# Editing a minibinder against a cupin barrel protein

The target is the Cupin 2 conserved barrel domain-containing protein from Alcaligenaceae.

Target sequence: MTRHLARILAGTLCAAAAAAQAQSPADIALLGPELAAQQGRVVLHEDATHHIRTIRATLPPNQDLQPHGPDQGYFIVTVISGTLELGFGTEFDATRLQTLPPGSVFTHPVSQKHFARTGDEPVVLQITSIQPD

Starting binder sequence: SFDARNLSYDELREELRKLVYELAKEYGREDDPEMKKEAVDYAFYYFIEGLVDNEEDFAAAIRKVLRR

Backbone model:
Amino acid sequence: MTRHLARILAGTLCAAAAAAQAQSPADIALLGPELAAQQGRVVLHEDATHHIRTIRATLPPNQDLQPHGPDQGYFIVTVISGTLELGFGTEFDATRLQTLPPGSVFTHPVSQKHFARTGDEPVVLQITSIQPD
Amino acid sequence: SFDARNLSYDELREELRKLVYELAKEYGREDDPEMKKEAVDYAFYYFIEGLVDNEEDFAAAIRKVLRR
């Protein structure tokens, strides 16, 4: 008669999610593609130590966005889906709009305002901002 | 007060209209529907683009338009 020794695999400790409030800037965050299905404005990541935030934002279709933007801060914008027409200046001027298809990237300089137009489809942007206090 | 992060875009626009209605009185703009609409849109796109999150910052953005 052979006795089988039961091996107890003690994988009982789920890794506790680290408290996120004071995470080191070197921490790695991985975000799945399921976030792309969310609507409206979604915060993907924040790093309070470096004053950095990444959002994904949906612009409604058929809009003219009048000139706007902060006097301070820095923005890096990627067009995720839809086509954005973009210009820089303090007055909306459709003749200065440039067409930005998905995959386009632009930065927003501190001293400039931007204006924009959306076509018949919503435009999804990913925006990383640096806004020191 | 309201928390824009918990609102749909339509709900946010409605809260911004209420805020602009109150602030327009401060600037004598009650009878300027075009400027009031501009102020709502300005604050709305400020939120969408990640420039503001709270009511105090919305009010500041709105005042930039109303004082013109």

Every structure here, and every gain, loss or tie, is computed rather than measured.

## The end of helix 2 and the following loop

The first design changes the binder's tyrosine 46 to aspartate, glutamate 49 to lysine and leucine 51 to asparagine. Tyr46 rests on target His68 and hydrogen-bonds to the target's Gly69 backbone. Glu49 hydrogen-bonds to target His68 and His114 and contacts Ile127, while Leu51 covers target Gly69, Pro70 and Phe75.

Compared with the starting sequence, our baseline, this binder shows a predicted loss of affinity. It cannot be placed reliably on the target, perhaps because it both sheds nonpolar surface and reverses a charge.

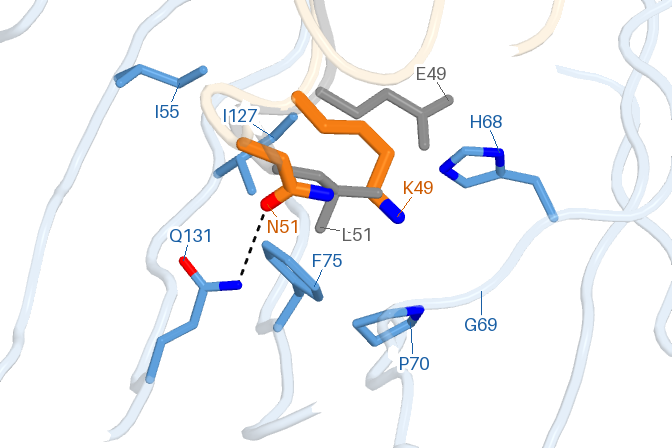
Glutamate 49 to lysine and leucine 51 to asparagine, with old side chains gray, new ones orange, and target residues including His68 and Phe75 blue. Only one of the repeated predictions is pictured each time, with dashes for its possible hydrogen bonds; the text counts only contacts that most of the models share.

Next come isoleucine 48 to alanine and valine 52 to arginine. Ile48 grazes the target around Ala57 and Leu59, and Val52's backbone hydrogen-bonds to target Arg41. This variant is one to drop, as it is predicted to bind worse. Arg52 loses that bond and only brushes target Gln131, and binder Tyr45 loses its hydrogen bond to target Gln63. Arginine may be unwelcome beside the target's own arginines.

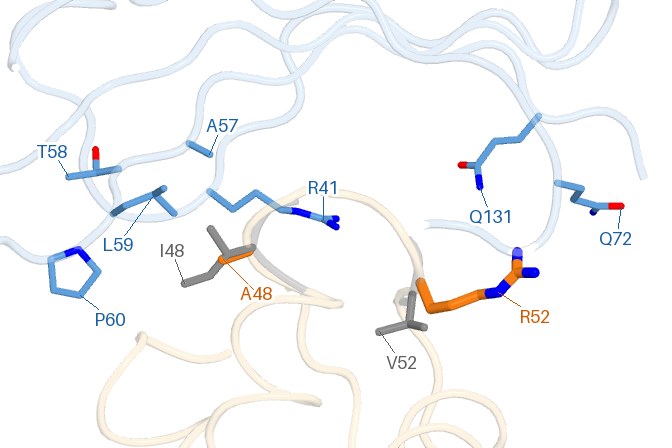
Isoleucine 48 to alanine and valine 52 to arginine, with target Arg41, Leu59 and Gln131.

The same positions take isoleucine 48 to lysine and valine 52 to leucine, along with glycine 50 to methionine. Gly50's backbone hydrogen-bonds to target Arg53. The prediction is a large impairment, with no dependable bound structure. Glycine allows backbone angles that other residues resist, so methionine may distort the loop.

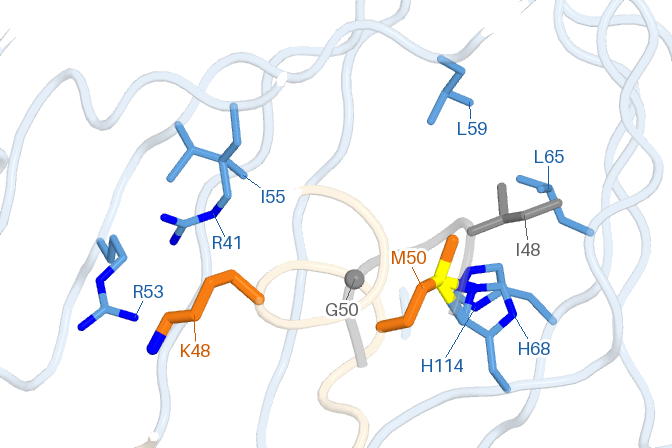
Glycine 50 to methionine and isoleucine 48 to lysine, with target Arg41, Arg53 and Leu59.

## The flanking helices and the contacts around helix 2

Arginine 13 to isoleucine, in helix 1, is paired with lysine 64 to glycine, in helix 3. Arg13 has no lasting contact with the target, and Lys64 just reaches target Asp71. Relative to the baseline, predicted affinity is about unchanged, and the edits are not kept. Neither new residue holds a contact, which fits peripheral positions.

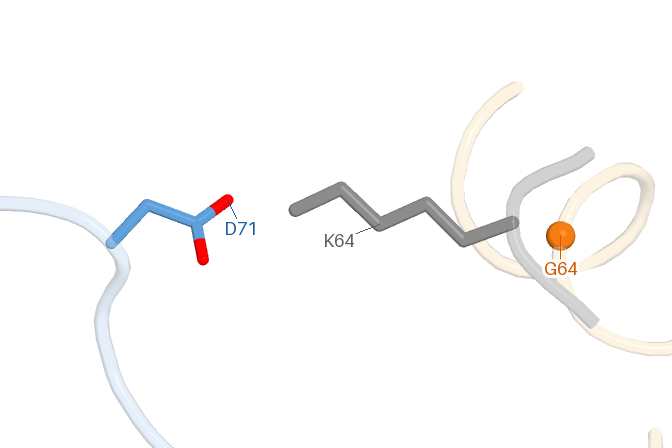
Lysine 64 to glycine, with target Asp71.

Another design combines arginine 13 to tyrosine, tyrosine 46 to phenylalanine and aspartate 53 to glutamine. Tyr46 bonds to target Gly69, and Asp53, in the loop, forms salt bridges with target Arg41 and Arg53. Drop this variant: it is expected to bind far worse. Its placement is uncertain, but neutral glutamine cannot form salt bridges, making it a plausible cause.

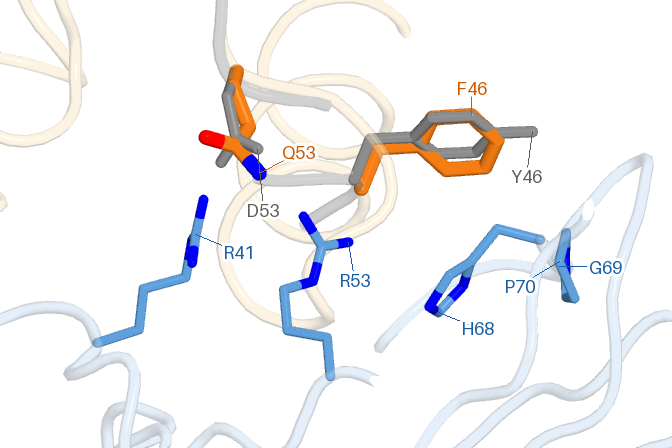
Aspartate 53 to glutamine and tyrosine 46 to phenylalanine, with target Arg41, Arg53 and His68.

Now take tyrosine 9 to threonine with isoleucine 48 to leucine. Tyr9, in helix 1, lies against target Gly40 and hydrogen-bonds to the target's Thr58 backbone, while Ile48 makes only glancing contacts. The prediction is a wash, so the baseline stands. Thr9 merely skims Gly40, whereas Leu48 settles against target Gly40 and Leu59, so a loss and a gain may cancel.

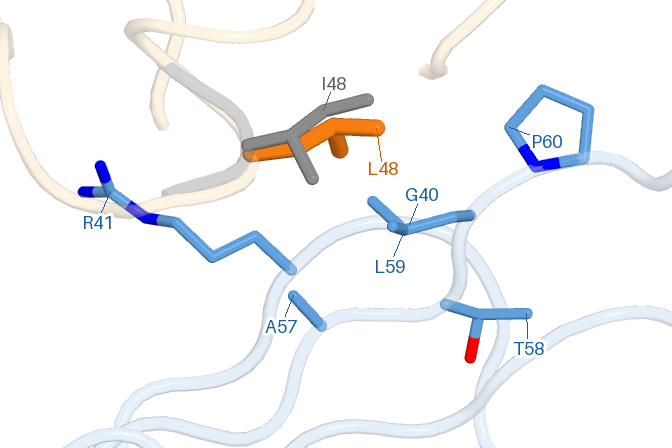
Isoleucine 48 to leucine, with target Gly40 and Leu59.

The next edits are tyrosine 42 to asparagine, tyrosine 46 to phenylalanine and leucine 51 to glutamine. Both tyrosines lean on target His68, and Leu51 covers target Gly69, Pro70 and Phe75. Against the baseline, this binder loses predicted affinity. Asn42 hardly reaches His68, Phe46 lacks the hydrogen bond, Gln51 gives up Gly69, and binder Tyr45 slips off target Leu59. Polar amides probably cover this surface poorly.

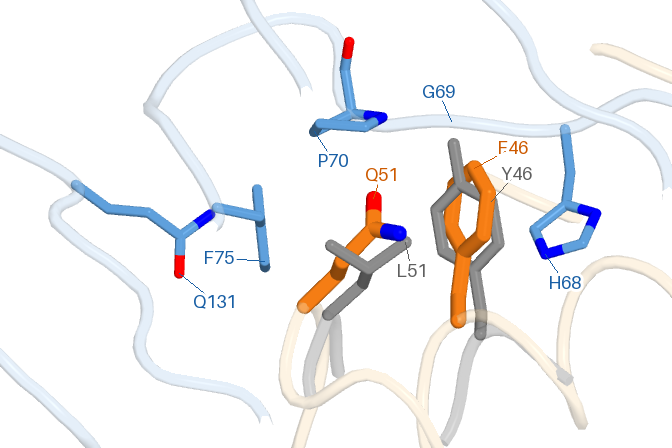
Leucine 51 to glutamine and tyrosine 46 to phenylalanine, with target His68, Pro70 and Phe75.

Glutamate 49 to histidine and aspartate 53 to asparagine replace the acids that engage target His68 and His114, and target Arg41 and Arg53, respectively. The variant is a drop, modelled as binding far worse. No trustworthy complex emerges. Negative charge likely matters here, though the edits cannot be separated.

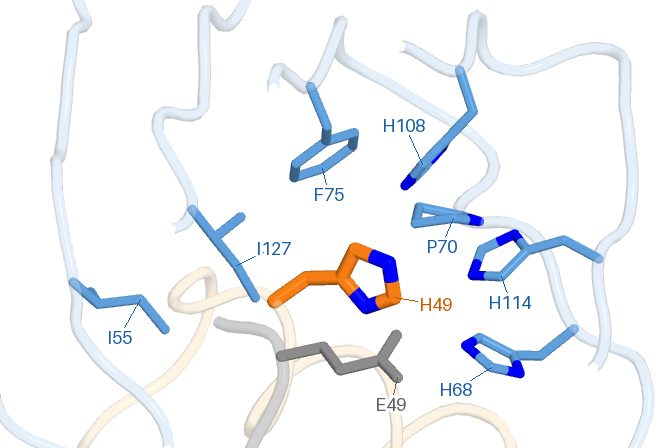
Glutamate 49 to histidine, with target His68, His114 and Ile127.

## The aromatic side chains and their loop neighbours

Tyrosine 45 to leucine comes with phenylalanine 47 to leucine. Tyr45 sits on target Leu59 and Leu65 and hydrogen-bonds to Gln63, while Phe47 lies along target Arg41 and bonds to it through its own backbone. The computed verdict is a probable impairment. The binding geometry is unresolved, but leucine may be too small to replace one or both rings.

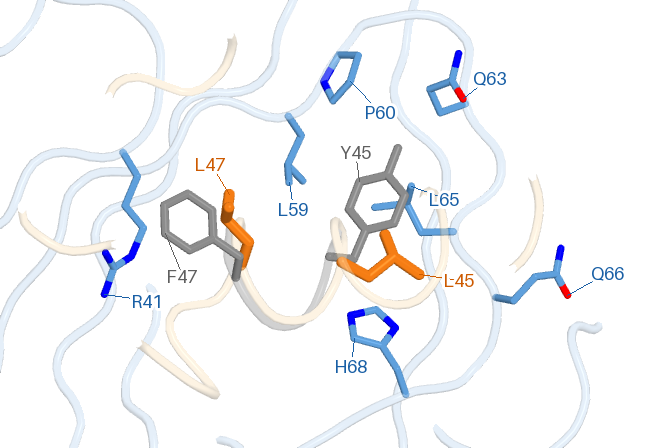
Tyrosine 45 and phenylalanine 47 to leucine, with target Arg41, Leu59 and Leu65.

Tyrosine 45 to leucine returns, with tyrosine 46 to leucine and aspartate 53 to arginine. The old residues meet the target's leucines, His68 and arginines, respectively. Compared with the baseline, modelled affinity falls. There is no reliable complex to inspect, although a positive charge facing target Arg41 and Arg53 would be expected to repel them.

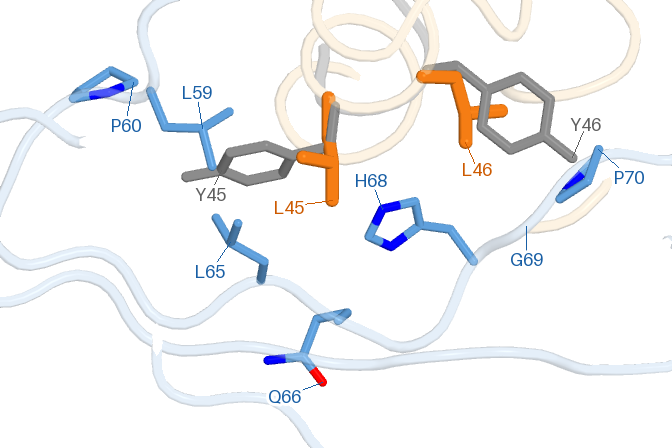
Tyrosines 45 and 46 to leucine, with target Leu59, Leu65 and His68.

Tyrosine 9 to leucine and glycine 50 to valine alter the residues that hydrogen-bond to target Thr58 and Arg53. This one is dropped, with far weaker predicted binding and no settled position on the target. Since Tyr9 was replaced earlier without net cost, branched valine straining the loop is the likelier explanation.

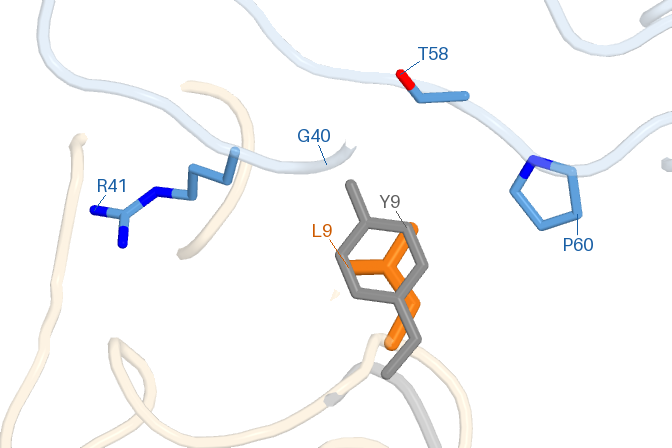
Tyrosine 9 to leucine, with target Gly40 and Thr58.

Phenylalanine 47 to tyrosine and leucine 51 to isoleucine change the ring on target Arg41 and the side chain over target Gly69, Pro70 and Phe75. The prediction is an improvement, and both edits enter the baseline. The new residues keep the same partners, so the contacts do not explain the gain.

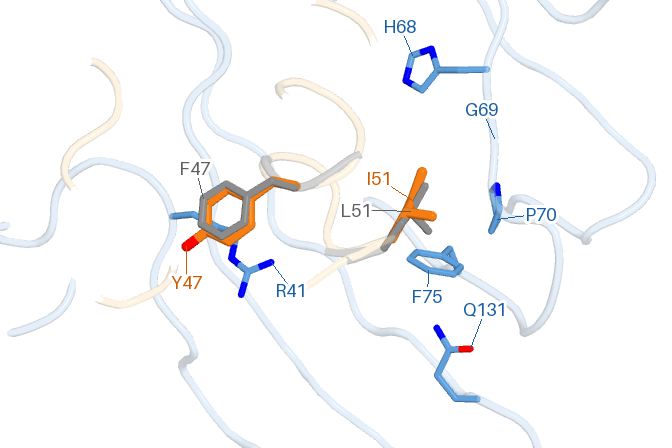
Leucine 51 to isoleucine and phenylalanine 47 to tyrosine, with target Arg41, Pro70 and Phe75.

On that background come arginine 5 to valine, tyrosine 9 to isoleucine and glutamate 49 to lysine. Arg5 grazes target Arg41, Tyr9 meets target Gly40 and Thr58, and Glu49 bonds to target His68 and His114. Next to the baseline, this binder shows a large predicted loss of affinity. It cannot be positioned with confidence, and the charge reversal beside the histidines is again a suspect.

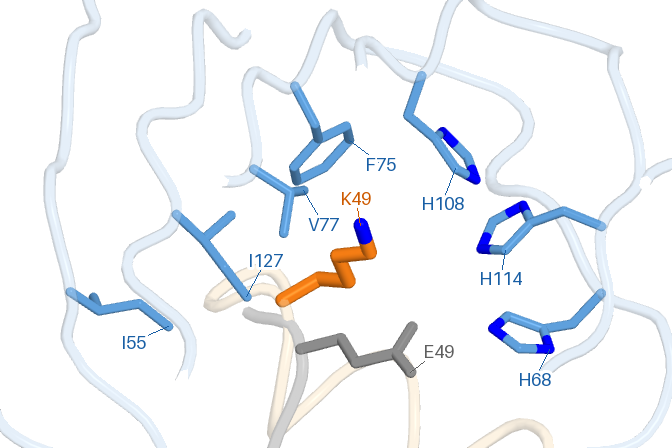
Glutamate 49 to lysine, with target His68 and His114.

## The target surface from Leu59 to His68

Tyrosine 45 to tryptophan enlarges the ring on target Leu59 and Leu65, while isoleucine 51 to leucine restores the original residue over target Pro70 and Phe75. The variant is a drop, expected to bind worse. Trp45 spreads across target Leu59, Pro60, Gln63 and Leu65 but lacks the hydrogen bond to Gln63. Either its bulk or the reversal at position 51 could be responsible.

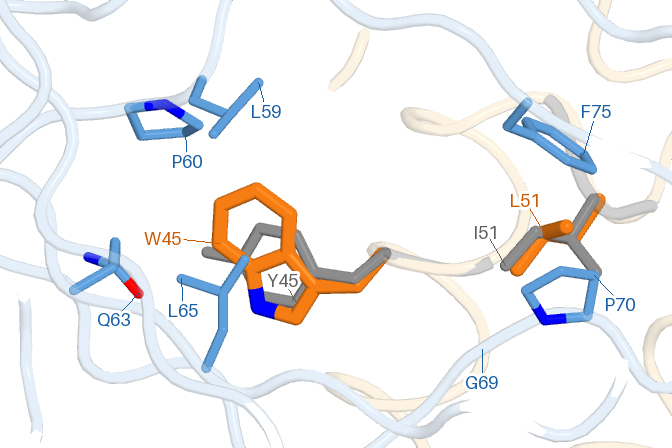
Tyrosine 45 to tryptophan and isoleucine 51 to leucine, with target Leu59, Gln63 and Phe75.

Tyrosine 42 to methionine and tyrosine 46 to leucine replace both rings on target His68, including the one bonded to target Gly69. The computed result is a probable improvement, and both are carried forward. Met42 and Leu46 still press against His68, without the Gly69 bond. Flexible nonpolar chains may fit around the histidine more comfortably. This also suggests that the earlier design containing Leu46 suffered from its other edits.

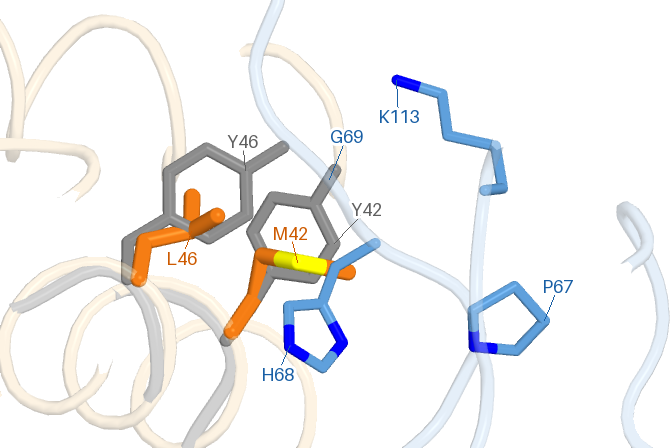
Tyrosine 46 to leucine and tyrosine 42 to methionine, with target His68 and Gly69.

Next are serine 8 to threonine, tyrosine 45 to phenylalanine and valine 52 to alanine. Ser8 has no persistent target contact, Tyr45 bonds to target Gln63, and Val52 now only brushes target Arg41. Compared with the baseline, the binder gains predicted affinity, and all three edits stay.

Thr8 still has no steady partner, and Phe45 keeps the ring's packing without the hydrogen bond. Ala52 recovers the backbone bond to Arg41, and binder Phe44 gains contact with target Pro60. A smaller residue at 52 may let the loop sit closer, though no edit is isolated.

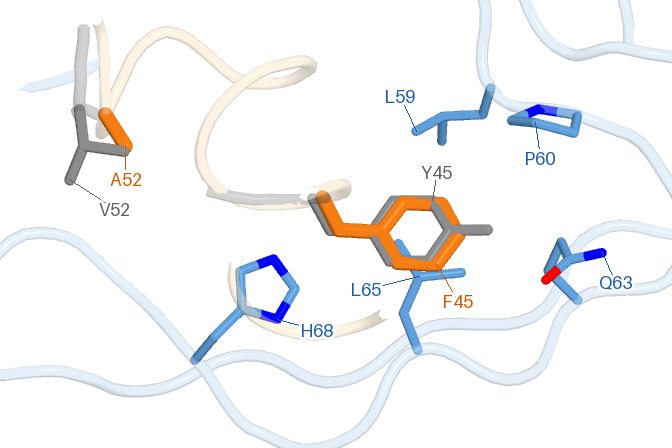
Tyrosine 45 to phenylalanine and valine 52 to alanine, with target Leu59, Gln63 and Leu65.

## Around target Arg41 and the neighbouring patches

Phenylalanine 45 to tyrosine restores the hydroxyl near target Gln63, and aspartate 53 to proline replaces the partner of target Arg41 and Arg53. Drop this variant, since predicted binding is far worse. Tyr45 bonds to Gln63 again, but Pro53 scarcely meets Arg53, and binder Ala52 loses its bond to Arg41. Earlier baselines carried Tyr45, so the lost salt bridges and a stiffened loop probably dominate.

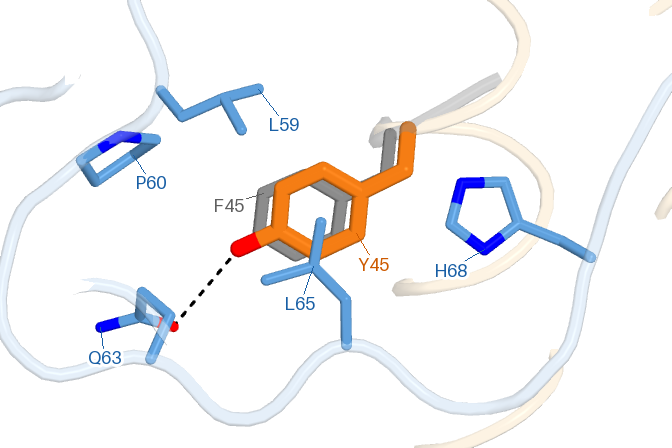
Phenylalanine 45 to tyrosine, with target Leu59, Gln63 and Leu65.

Tyrosine 9 to phenylalanine is paired with alanine 52 to aspartate. Tyr9 now hydrogen-bonds to the backbone of target Gly40 and Thr58, and Ala52 bonds to target Arg41. The prediction is a probable impairment. Phe9 lies against target Gly40, Thr58 and Pro60 without those hydrogen bonds, while Asp52 keeps its backbone bond. The missing hydroxyl may matter, but the earlier tie with Thr9 leaves aspartate just as plausible a cause.

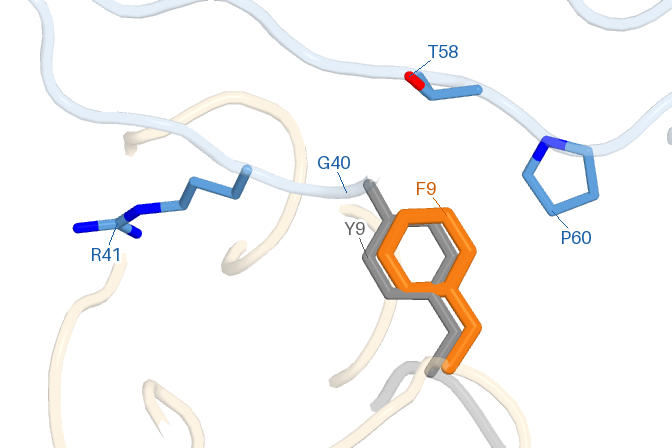
Tyrosine 9 to phenylalanine, with target Gly40, Thr58 and Pro60.

Glutamate 49 to lysine and alanine 52 to methionine change the partners of the target's histidines and Arg41. Relative to the baseline, computed affinity falls steeply. Lys49 is still modelled bonding to target His68 and His114, and it contacts target Ile127, while Met52 loses the Arg41 bond. The site may prefer an acid even where lysine can reach the same partners, or methionine may displace the loop.

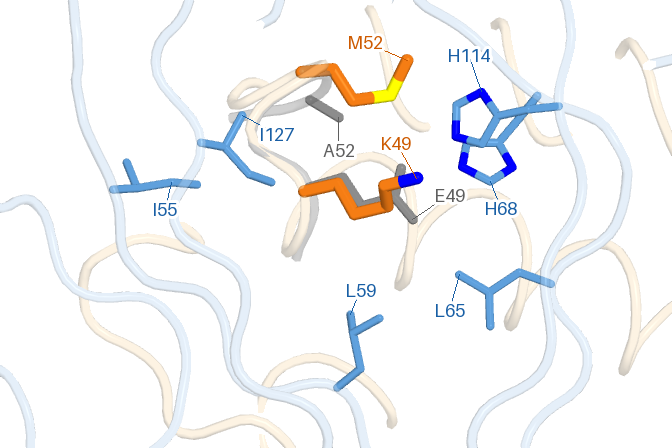
Glutamate 49 to lysine and alanine 52 to methionine, with target His68, His114 and Ile127.

## The whole interface

The best design carries Thr8, Met42, Phe45, Leu46, Tyr47, Ile51 and Ala52. It has a confidently modelled interface and is predicted to bind far better than the start.

Final binder sequence: SFDARNLTYDELREELRKLVYELAKEYGREDDPEMKKEAVDMAFFLYIEGIADNEEDFAAAIRKVLRR

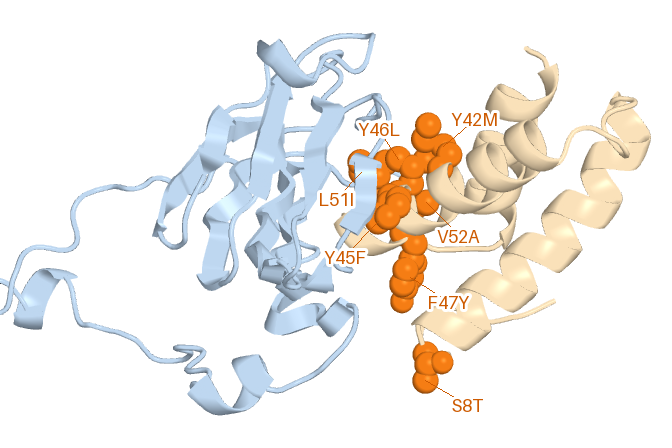
The final complex, with the target pale blue, the binder pale orange and the changed side chains as orange spheres.

The predictions favor a binder that grips through helix 2 and the following loop, although every design combines edits, so single-position preferences are inferences. They favor Glu49 facing target His68 and His114, Asp53 pairing with target Arg41 and Arg53, and small Gly50 and Ala52 offering their backbones to those arginines.

Around that polar core, they favor methionine 42 and leucine 46 on target His68, phenylalanine 44 on target Pro60, phenylalanine 45 on target Leu59 and Leu65, and isoleucine 51 over target Pro70 and Phe75. Tyrosine suits position 47, along target Arg41, and position 9, beside target Gly40 and Thr58. The predictions argue against neutralizing or reversing either acid, enlarging residue 50 or 52, and putting polar amides at 42 or 51.